Tuning a nanobody against a HigA antidote protein

The target is a bacterial addiction module antidote protein of the HigA family: MKRKIAPVTPGEMLEEEFLKPLGLTMHRLAEDVEVSPQRMRDIIAGKSPITEDEDLKLCRYFGLSVGWWFRGQDSYDAKNPYKSIV

The starting binder is a nanobody, numbered sequentially along its chain: EVQLVESGGGVVQPGGSLRLSCAASGFTLSEHVMYWYRQAAGIERELIASINPRGIPFYVKSVKGRFTISRDNSENTMYLQMNSLRAEDTGLYYCAKLAGEPSWFSPRPFPSTAYWGQGTLVTVSS

Computed backbone of the complex, before any changes:
């Protein structure tokens, strides 16, 4: 796999680097972190930015340092000059 | 070579206790996020607890307050102390780690994988 120049979204990171290797379904994750299944689908699809509360929930679940998803989201935003203002 | 070996499973009555071990070799356990999973017959496996390099644990709701994850770095071993066991805790218990550490700035070679042990069976029966 070639090194990707385009930034990786939090949803791509979650699906490819956590859910798939650990054998977790999106529905199981949504239930365990108390996020609606629809919201979890939106996060994975990259439809809107991950919130501070969602960062905390995911960080606790996967054993990451608080802010881990925000730091990835900020890196994505900095590399994408056409980022939506939403 | 990375290996994970679970032990400590057995048959126990409801309300009883067991202590599971996950012996790691080929890496330093305390440098990685480590996970405990379980799988009951006929259902998908579920993550139940984790511990990060700083020793901070996480527990899913169904085990919080009853299970305690810990580690002994000198033995390169992680533990799961299970108290107040219930019939629904019956299953095969695994430890796992991601093969590499996900990073926003230095992507790992694709595809990502995880290392799993062979599991240790816990049976809670009356």
């Amino acid at each position: 796999m070639k090194r990707k120049i385009a930034p990786v979204t939090p949803g791509e990171m979650l699906e490819e680097e956590f859910l798939k290797p650990l054998g977790l379904t999106m529905h199981r994750l949504a239930e365990d972190v108390e996020v609606s299944p629809q919201r979890m689908r939106d996060i994975i699809a990259g439809k809107s930015p991950i919130t501070e509360d969602e960062d905390l929930k995911l960080c606790r679940y996967f054993g990451l340092s608080v802010g881990w998803w925000f730091r990835g989201q900020d890196s994505y935003d900095a590399k994408n000059p056409y980022k939506s203002i939403v | 070579e990375v290996q994970l070996v679970e032990s400590g499973g057995g048959v126990v009555q409801p309300g009883g206790s067991l202590r599971l071990s996950c012996a790691a070799s080929g890496f330093t356990l305390s440098e990685h996020v480590m996970y405990w999973y379980r799988q009951a017959a006929g259902i998908e496996r579920e993550l139940i607890a984790s511990i990060n390099p700083r020793g901070i644990p996480f527990y899913v709701k169904s085990v919080k307050g009853r299970f305690t994850i810990s580690r002994d770095n000198s033995e390169n071993t992680m533990y799961l102390q299970m108290n107040s066991l219930r019939a629904e805790d019956t299953g095969l218990y695994y430890c796992a780690k991601l093969a590499g550490e996900p990073s926003w700035f230095s992507p790992r070679p694709f595809p990502s994988t995880a290392y799993w042990g062979q599991g240790t069976l816990v049976t809670v029966s009356s």

All structures and binding changes here are computed predictions, not measurements.

The first candidate changes histidine 32 to asparagine in the binder's CDR1 loop, where the histidine has no stable contact with the target. What does this do to predicted affinity? Nothing meaningful, so the starting design remains the current lead. Asn32 finds no partner either, which probably explains the tie, though the binder's Ser112 stops packing against target Glu17.

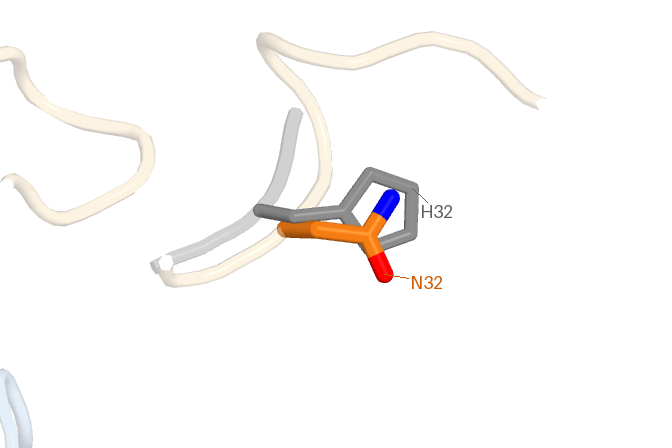
Histidine 32 to asparagine, with the old side chain gray and the new one orange; target residues, blue in these close-ups, are too distant to appear here. Throughout, dashed lines are the polar contacts of just the one model drawn; only those that persist from model to model count as bonds in the text.

In CDR2, Phe58 rests against the target's Arg60 and Tyr61. Is a candidate changing phenylalanine 58 to isoleucine predicted to bind worse than the current lead? Yes, far worse. It cannot be placed reliably on the target, which suggests that a short, branched side chain is a poor substitute for the flat ring.

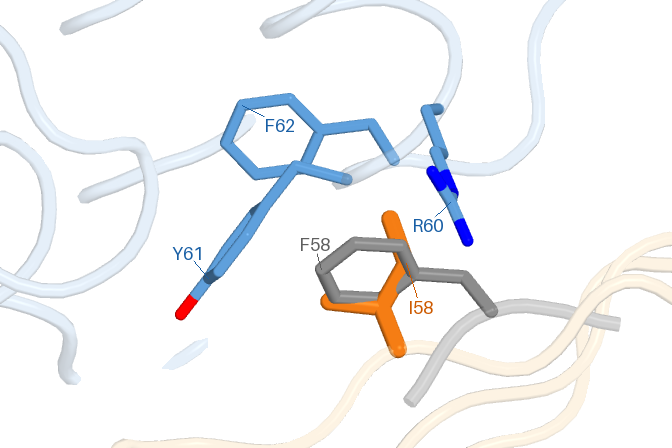
Phenylalanine 58 to isoleucine, beside target Arg60, Tyr61 and Phe62.

Pro102 in CDR3 nestles against the target's Glu17, Phe18 and Trp68. True or false: changing proline 102 to aspartate boosts predicted affinity. False; it goes down. Asp102 holds no lasting contact, and the binder's Tyr37 loses its packing against target Leu24. A negative charge probably sits badly beside a glutamate and aromatic rings, and the loop may miss proline's stiffness.

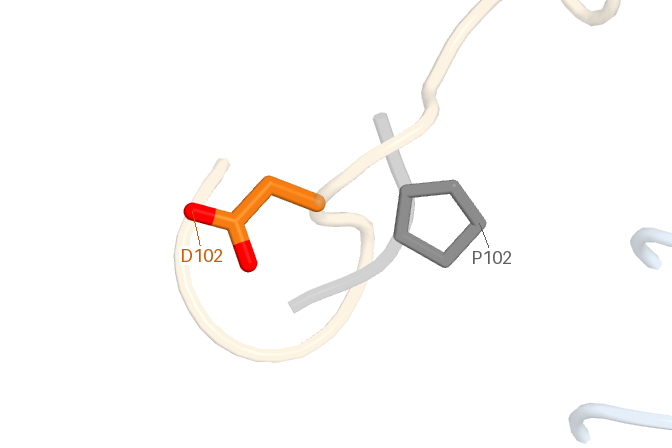
Proline 102 to aspartate, with the old binder overlaid on the new pose.

Farther along CDR3, Phe110 leans on target Glu16. What does changing phenylalanine 110 to tyrosine do to modelled affinity? It raises it, and this candidate becomes the current lead. The binder shifts, and Tyr110 grazes the target's Lys2 and Lys4. The hydroxyl may suit these polar surroundings, though such light contacts hardly explain the gain.

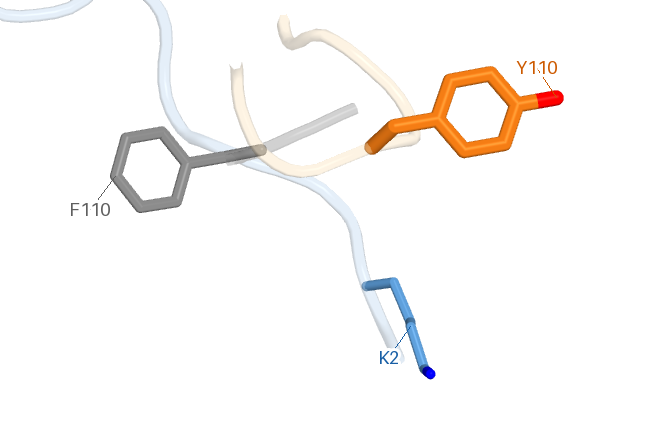
Phenylalanine 110 to tyrosine near target Lys2, with the old binder overlaid on the new pose.

Ser112, also in CDR3, touches target Glu17 and hydrogen-bonds to it. Does changing serine 112 to alanine make predicted binding worse? No, it improves, and the replacement is kept. Ala112 gives up the hydrogen bond but packs against both Glu17 and Pro21 of the target. A methyl group beside proline's nonpolar ring may be worth more than a bond that water could also supply.

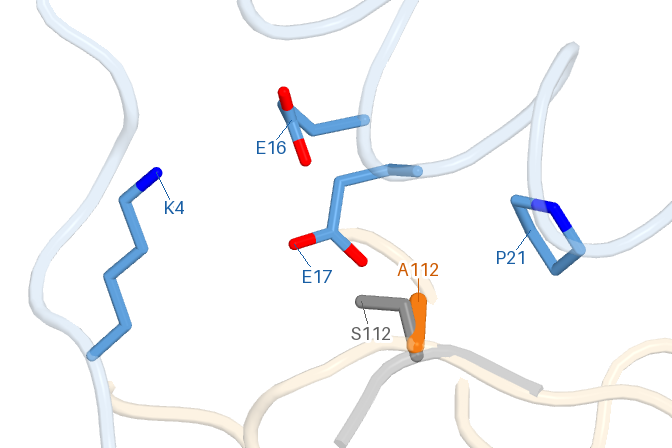
Serine 112 to alanine, with target Lys4, Glu16, Glu17 and Pro21.

Tyr35 in CDR1 contacts target Leu22 and Phe62, hydrogen-bonding to the latter's backbone. Trp104 in CDR3 lies among target Thr9, Pro10, Met13, Trp68, Trp69 and Gly72, and bonds to Trp68's backbone. True or false: changing tyrosine 35 to isoleucine and tryptophan 104 to methionine lifts computed affinity. False; it falls sharply, and no credible bound arrangement emerges. Losing both rings and their hydrogen bonds is the likely cause, but the blame cannot be divided.

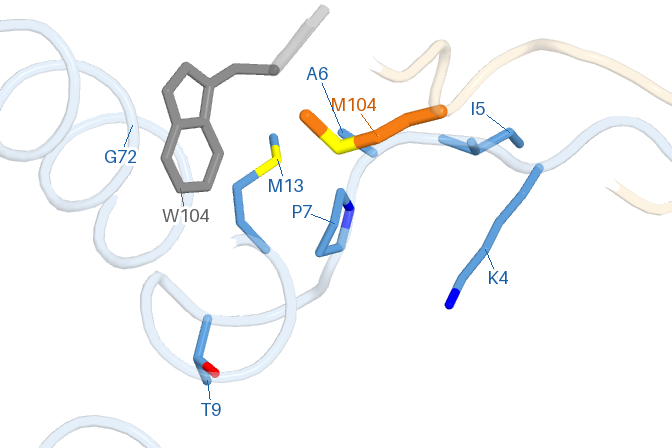
Tryptophan 104 to methionine, overlaid on the earlier pose, with target residues including Thr9, Met13 and Gly72.

In the current lead, Tyr110 lies against target Lys4 and shares a backbone-to-backbone hydrogen bond with target Lys2. What does changing tyrosine 110 to asparagine do to predicted affinity? It lowers it greatly. Asn110 has no steady partner, the binder shifts, and its Trp104 and Arg108 lose packing against target Thr9 and Glu17, respectively. Asparagine is polar but perhaps too short to hold this arrangement.

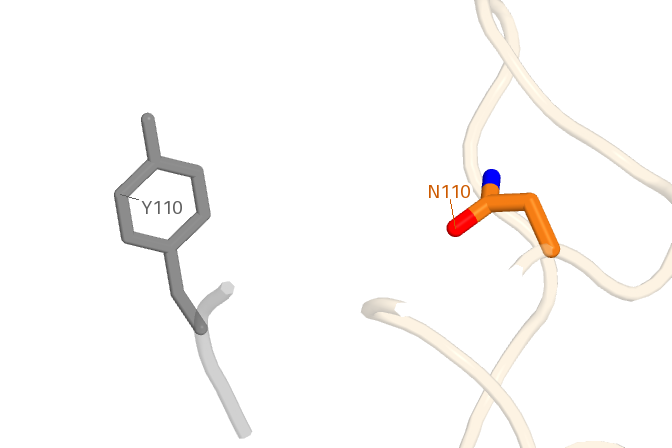
Tyrosine 110 to asparagine, with the old binder overlaid on the new pose.

Phe105 in CDR3 sits against target Ser75. Is a candidate changing phenylalanine 105 to histidine expected to bind worse? No, it is about equivalent, and phenylalanine stays. His105 hydrogen-bonds to the same serine, apparently an even trade for the packing.

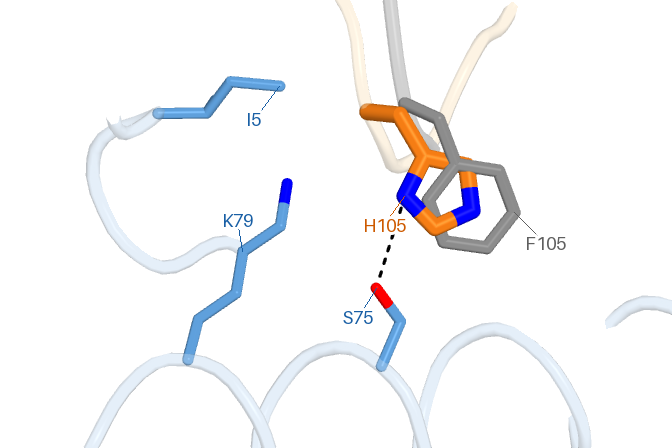
Phenylalanine 105 to histidine, with target Ile5, Ser75 and Lys79.

Thr113 in CDR3 only brushes target Pro21. True or false: changing threonine 113 to tryptophan strengthens modelled binding. False; it becomes much weaker, and the binder's placement is uncertain. There may be no room for so large a ring, since a light contact need not mean an empty pocket.

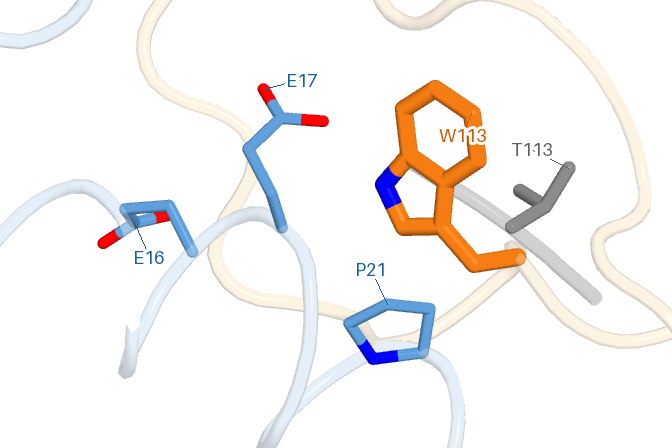
Threonine 113 to tryptophan, overlaid on the earlier pose, with target Glu16, Glu17 and Pro21.

The binder's Phe58 covers target Arg60 and Tyr61, while Ala114 in CDR3 meets target Pro21. What happens to predicted affinity on changing phenylalanine 58 to leucine and alanine 114 to isoleucine? It drops steeply. No dependable complex is found, and the lost ring, crowding at the proline or both could be responsible.

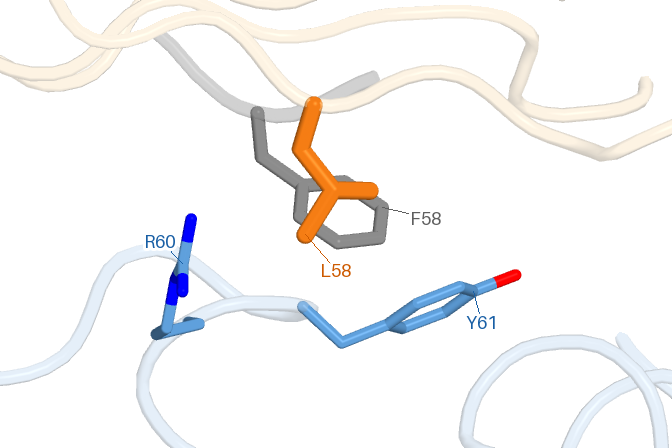
Phenylalanine 58 to leucine in the paired candidate, with target Arg60 and Tyr61.

Changing tyrosine 110 to phenylalanine restores the binder's original residue where the tyrosine engages target Lys2 and Lys4. Is predicted binding worse than the current lead's? Yes, it is worse. Phe110 loses those contacts and merely skims target Glu16, suggesting that the hydroxyl helps the loop settle beside the target's N-terminus.

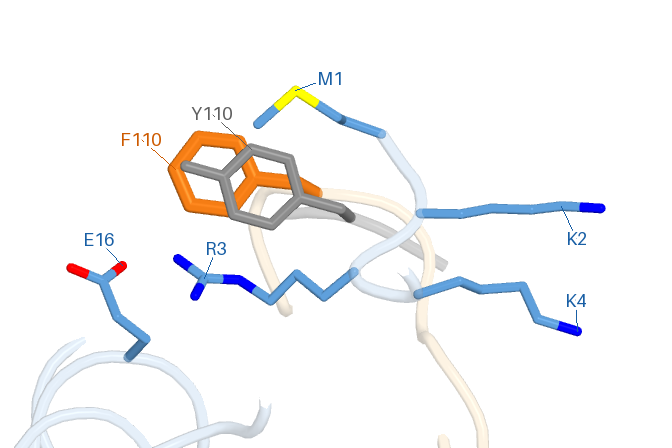
Tyrosine 110 to phenylalanine, with target Met1 through Lys4 and Glu16.

The next candidate changes phenylalanine 58 to leucine alone, removing the ring that lies on target Arg60 and Tyr61. True or false: this boosts computed affinity. False; it goes far down, even with the binder's Ala114 intact. Leu58 still touches the same residues, so the partners alone do not explain the loss. A flat aromatic face probably fits them better.

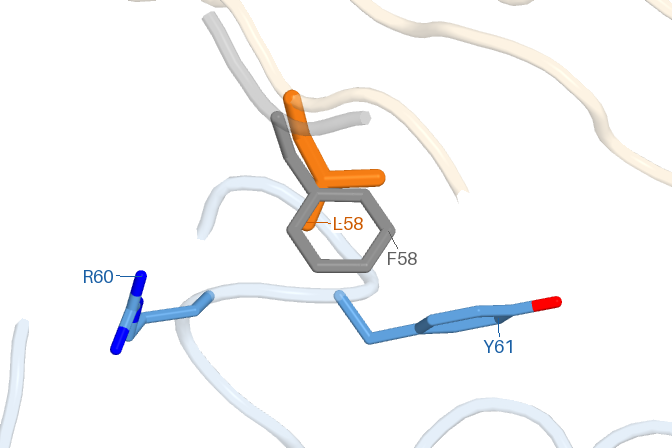
Phenylalanine 58 to leucine alone, with target Arg60 and Tyr61.

Pro107 in CDR3 makes glancing contact with target Arg3. What does changing proline 107 to isoleucine do to expected affinity? It holds steady, and proline stays. Ile107 packs more fully against the arginine, but extra contact with a possibly mobile chain end may count for little.

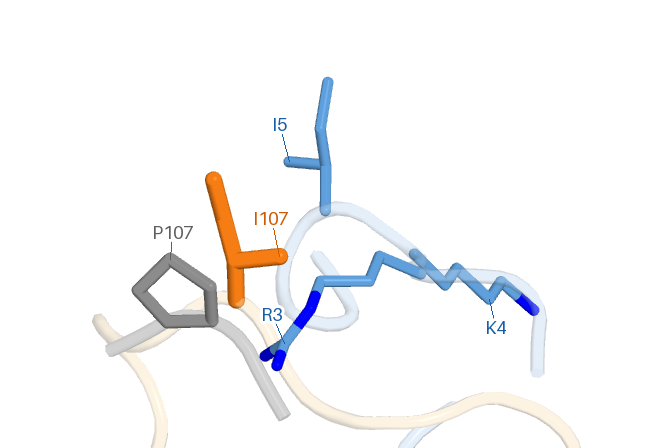
Proline 107 to isoleucine, with target Arg3, Lys4 and Ile5.

The binder's Trp104 spans the largely nonpolar patch around target Pro10, Met13, Trp68 and Trp69. Does changing tryptophan 104 to leucine worsen predicted binding? Yes, by a wide margin. Leu104 keeps only the packing against Trp68 and has no hydrogen bond. It is hydrophobic but seems too small to cover this surface.

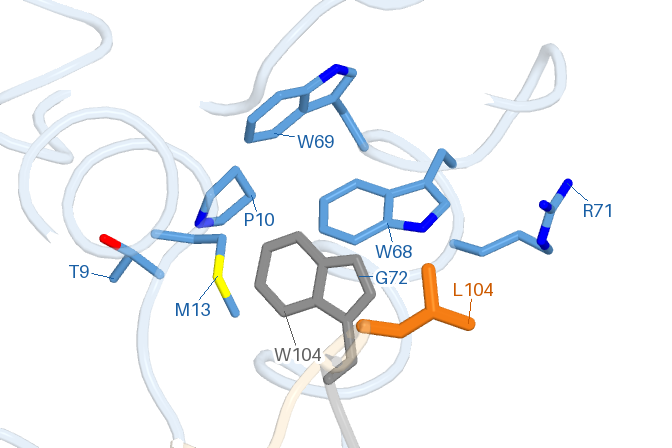
Tryptophan 104 to leucine, with target residues including Pro10, Met13, Trp68 and Trp69.

Another candidate changes tryptophan 104 to phenylalanine on that same patch, where the tryptophan also bonds to target Trp68's backbone. True or false: modelled affinity rises. False; it stays level, and tryptophan is retained. Phe104 loses the hydrogen bond but preserves most of the packing, exchanging target Thr9 for Val8. Broad aromatic coverage appears to matter more than the bond.

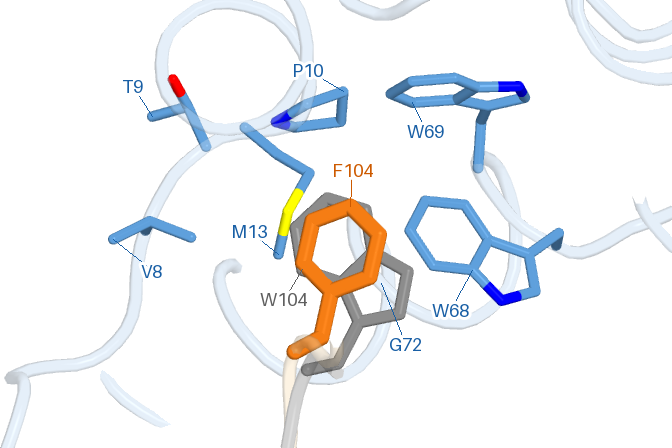
Tryptophan 104 to phenylalanine, with target residues including Val8, Pro10, Met13, Trp68 and Trp69.

The binder's Tyr110 meets target Lys2 and Lys4, and its Ala112 meets target Glu17 and Pro21. What does changing tyrosine 110 to threonine and alanine 112 to valine do to predicted affinity? It lowers it. Val112 keeps alanine's partners, while Thr110 has no stable contact. That points toward position 110, although valine's extra bulk cannot be ruled out.

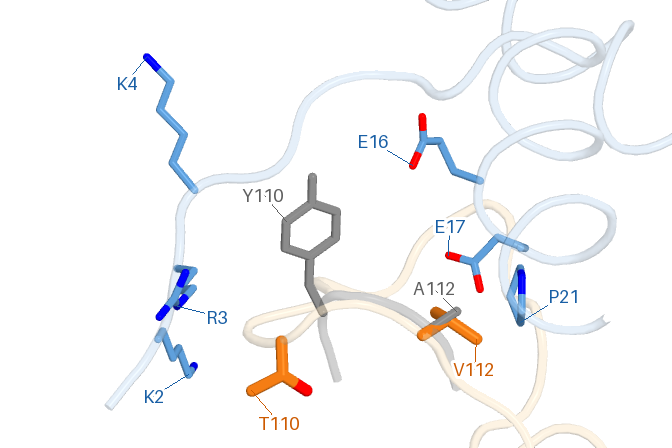
Tyrosine 110 to threonine and alanine 112 to valine, with target residues including Lys2, Lys4, Glu17 and Pro21.

In CDR2, Ser50 just reaches target Arg60 and Tyr61, the residues beneath the binder's Phe58. Is a candidate changing serine 50 to asparagine and phenylalanine 58 to tyrosine predicted to bind worse? No, it is better, and both replacements enter the current lead. Asn50 hydrogen-bonds to the backbone of both target residues, while Tyr58 maintains the ring packing. Asparagine's longer reach plausibly helps, but neither replacement is tested alone.

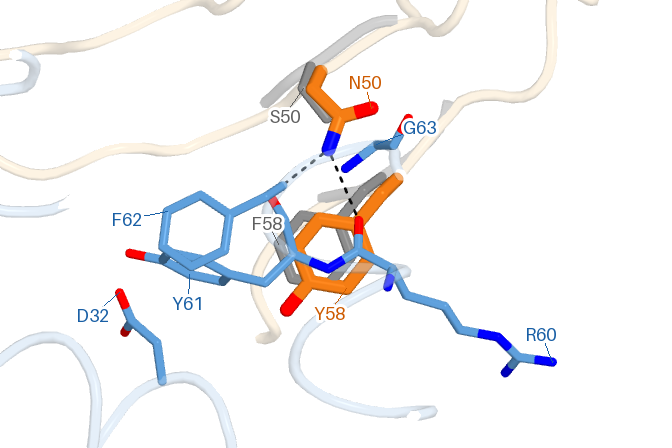
Serine 50 to asparagine and phenylalanine 58 to tyrosine, with target Asp32 and Arg60 through Gly63.

In this lead, Tyr110 rests on target Arg3. True or false: changing tyrosine 110 to arginine increases computed affinity. False; it is essentially unchanged, so tyrosine stays. Arg110 lightly touches the target's acidic Glu16 and Glu17. Both side chains are long with a polar tip, which may be what phenylalanine, asparagine and threonine fail to offer.

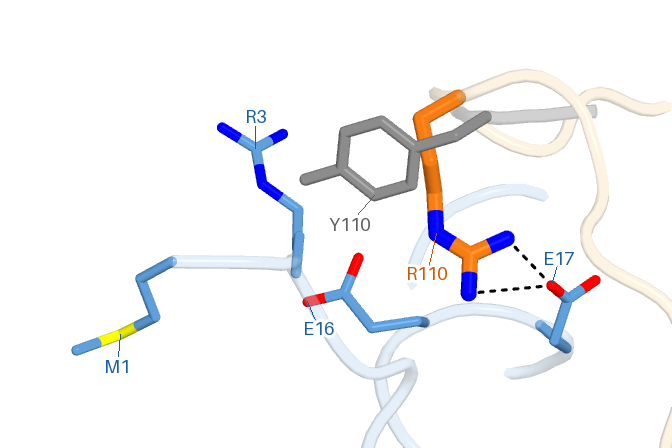
Tyrosine 110 to arginine, with target Met1, Arg3, Glu16 and Glu17.

The binder's Tyr58 lies against target Arg60 and Tyr61. What does changing tyrosine 58 to leucine do to predicted affinity? It lowers it severely. Leu58 retains both partners, so the loss again seems to reflect the missing aromatic face, even with Asn50 in the binder.

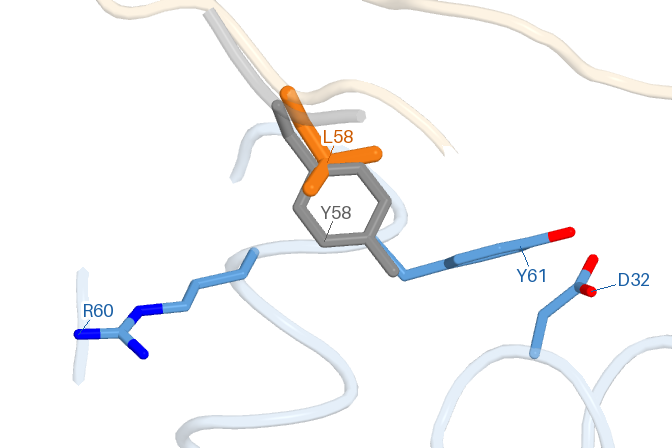
Tyrosine 58 to leucine, with target Asp32, Arg60 and Tyr61.

The best design overall combines serine 50 to asparagine, phenylalanine 58 to tyrosine, phenylalanine 110 to tyrosine and serine 112 to alanine. It is predicted to bind far better than the starting nanobody, with a confidently modelled interface.

Its sequence is: EVQLVESGGGVVQPGGSLRLSCAASGFTLSEHVMYWYRQAAGIERELIANINPRGIPYYVKSVKGRFTISRDNSENTMYLQMNSLRAEDTGLYYCAKLAGEPSWFSPRPYPATAYWGQGTLVTVSS

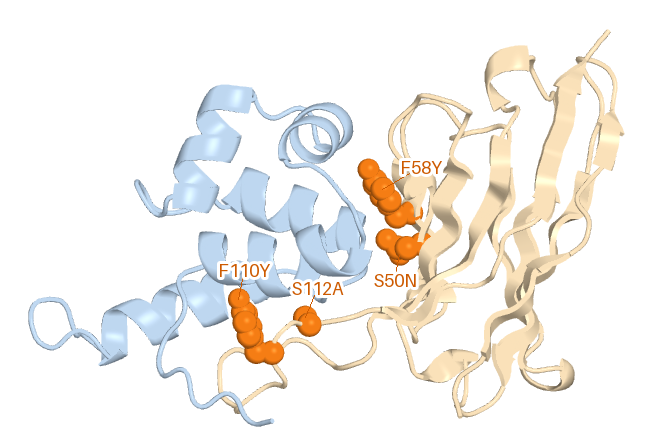
The final complex, with the target pale blue, the binder pale orange and the side chains that differ from the start as orange spheres.

Against this target, the predictions favor aromatic anchors on the binder: tryptophan or phenylalanine at 104 for the patch around target Met13 and Trp68, and tyrosine or phenylalanine at 58 for target Arg60 and Tyr61, with Tyr58 plus Asn50 the best pairing tried. They also favor proline at binder position 102, a long side chain with a polar tip at 110, and alanine at 112. The binder's Tyr35, Tyr37, Leu98 and Trp116 gather around target Leu22, and its Glu46, Lys61 and Arg108 form salt bridges with target Arg28, Glu34 and Glu17, respectively, though none of these is tested individually.

Binder positions 32, 105 and 107 tolerate the replacements tried without gaining from them. The predictions argue against aliphatic side chains at 58 or 104, aspartate at 102, short side chains or phenylalanine at 110, and tryptophan's bulk at 113.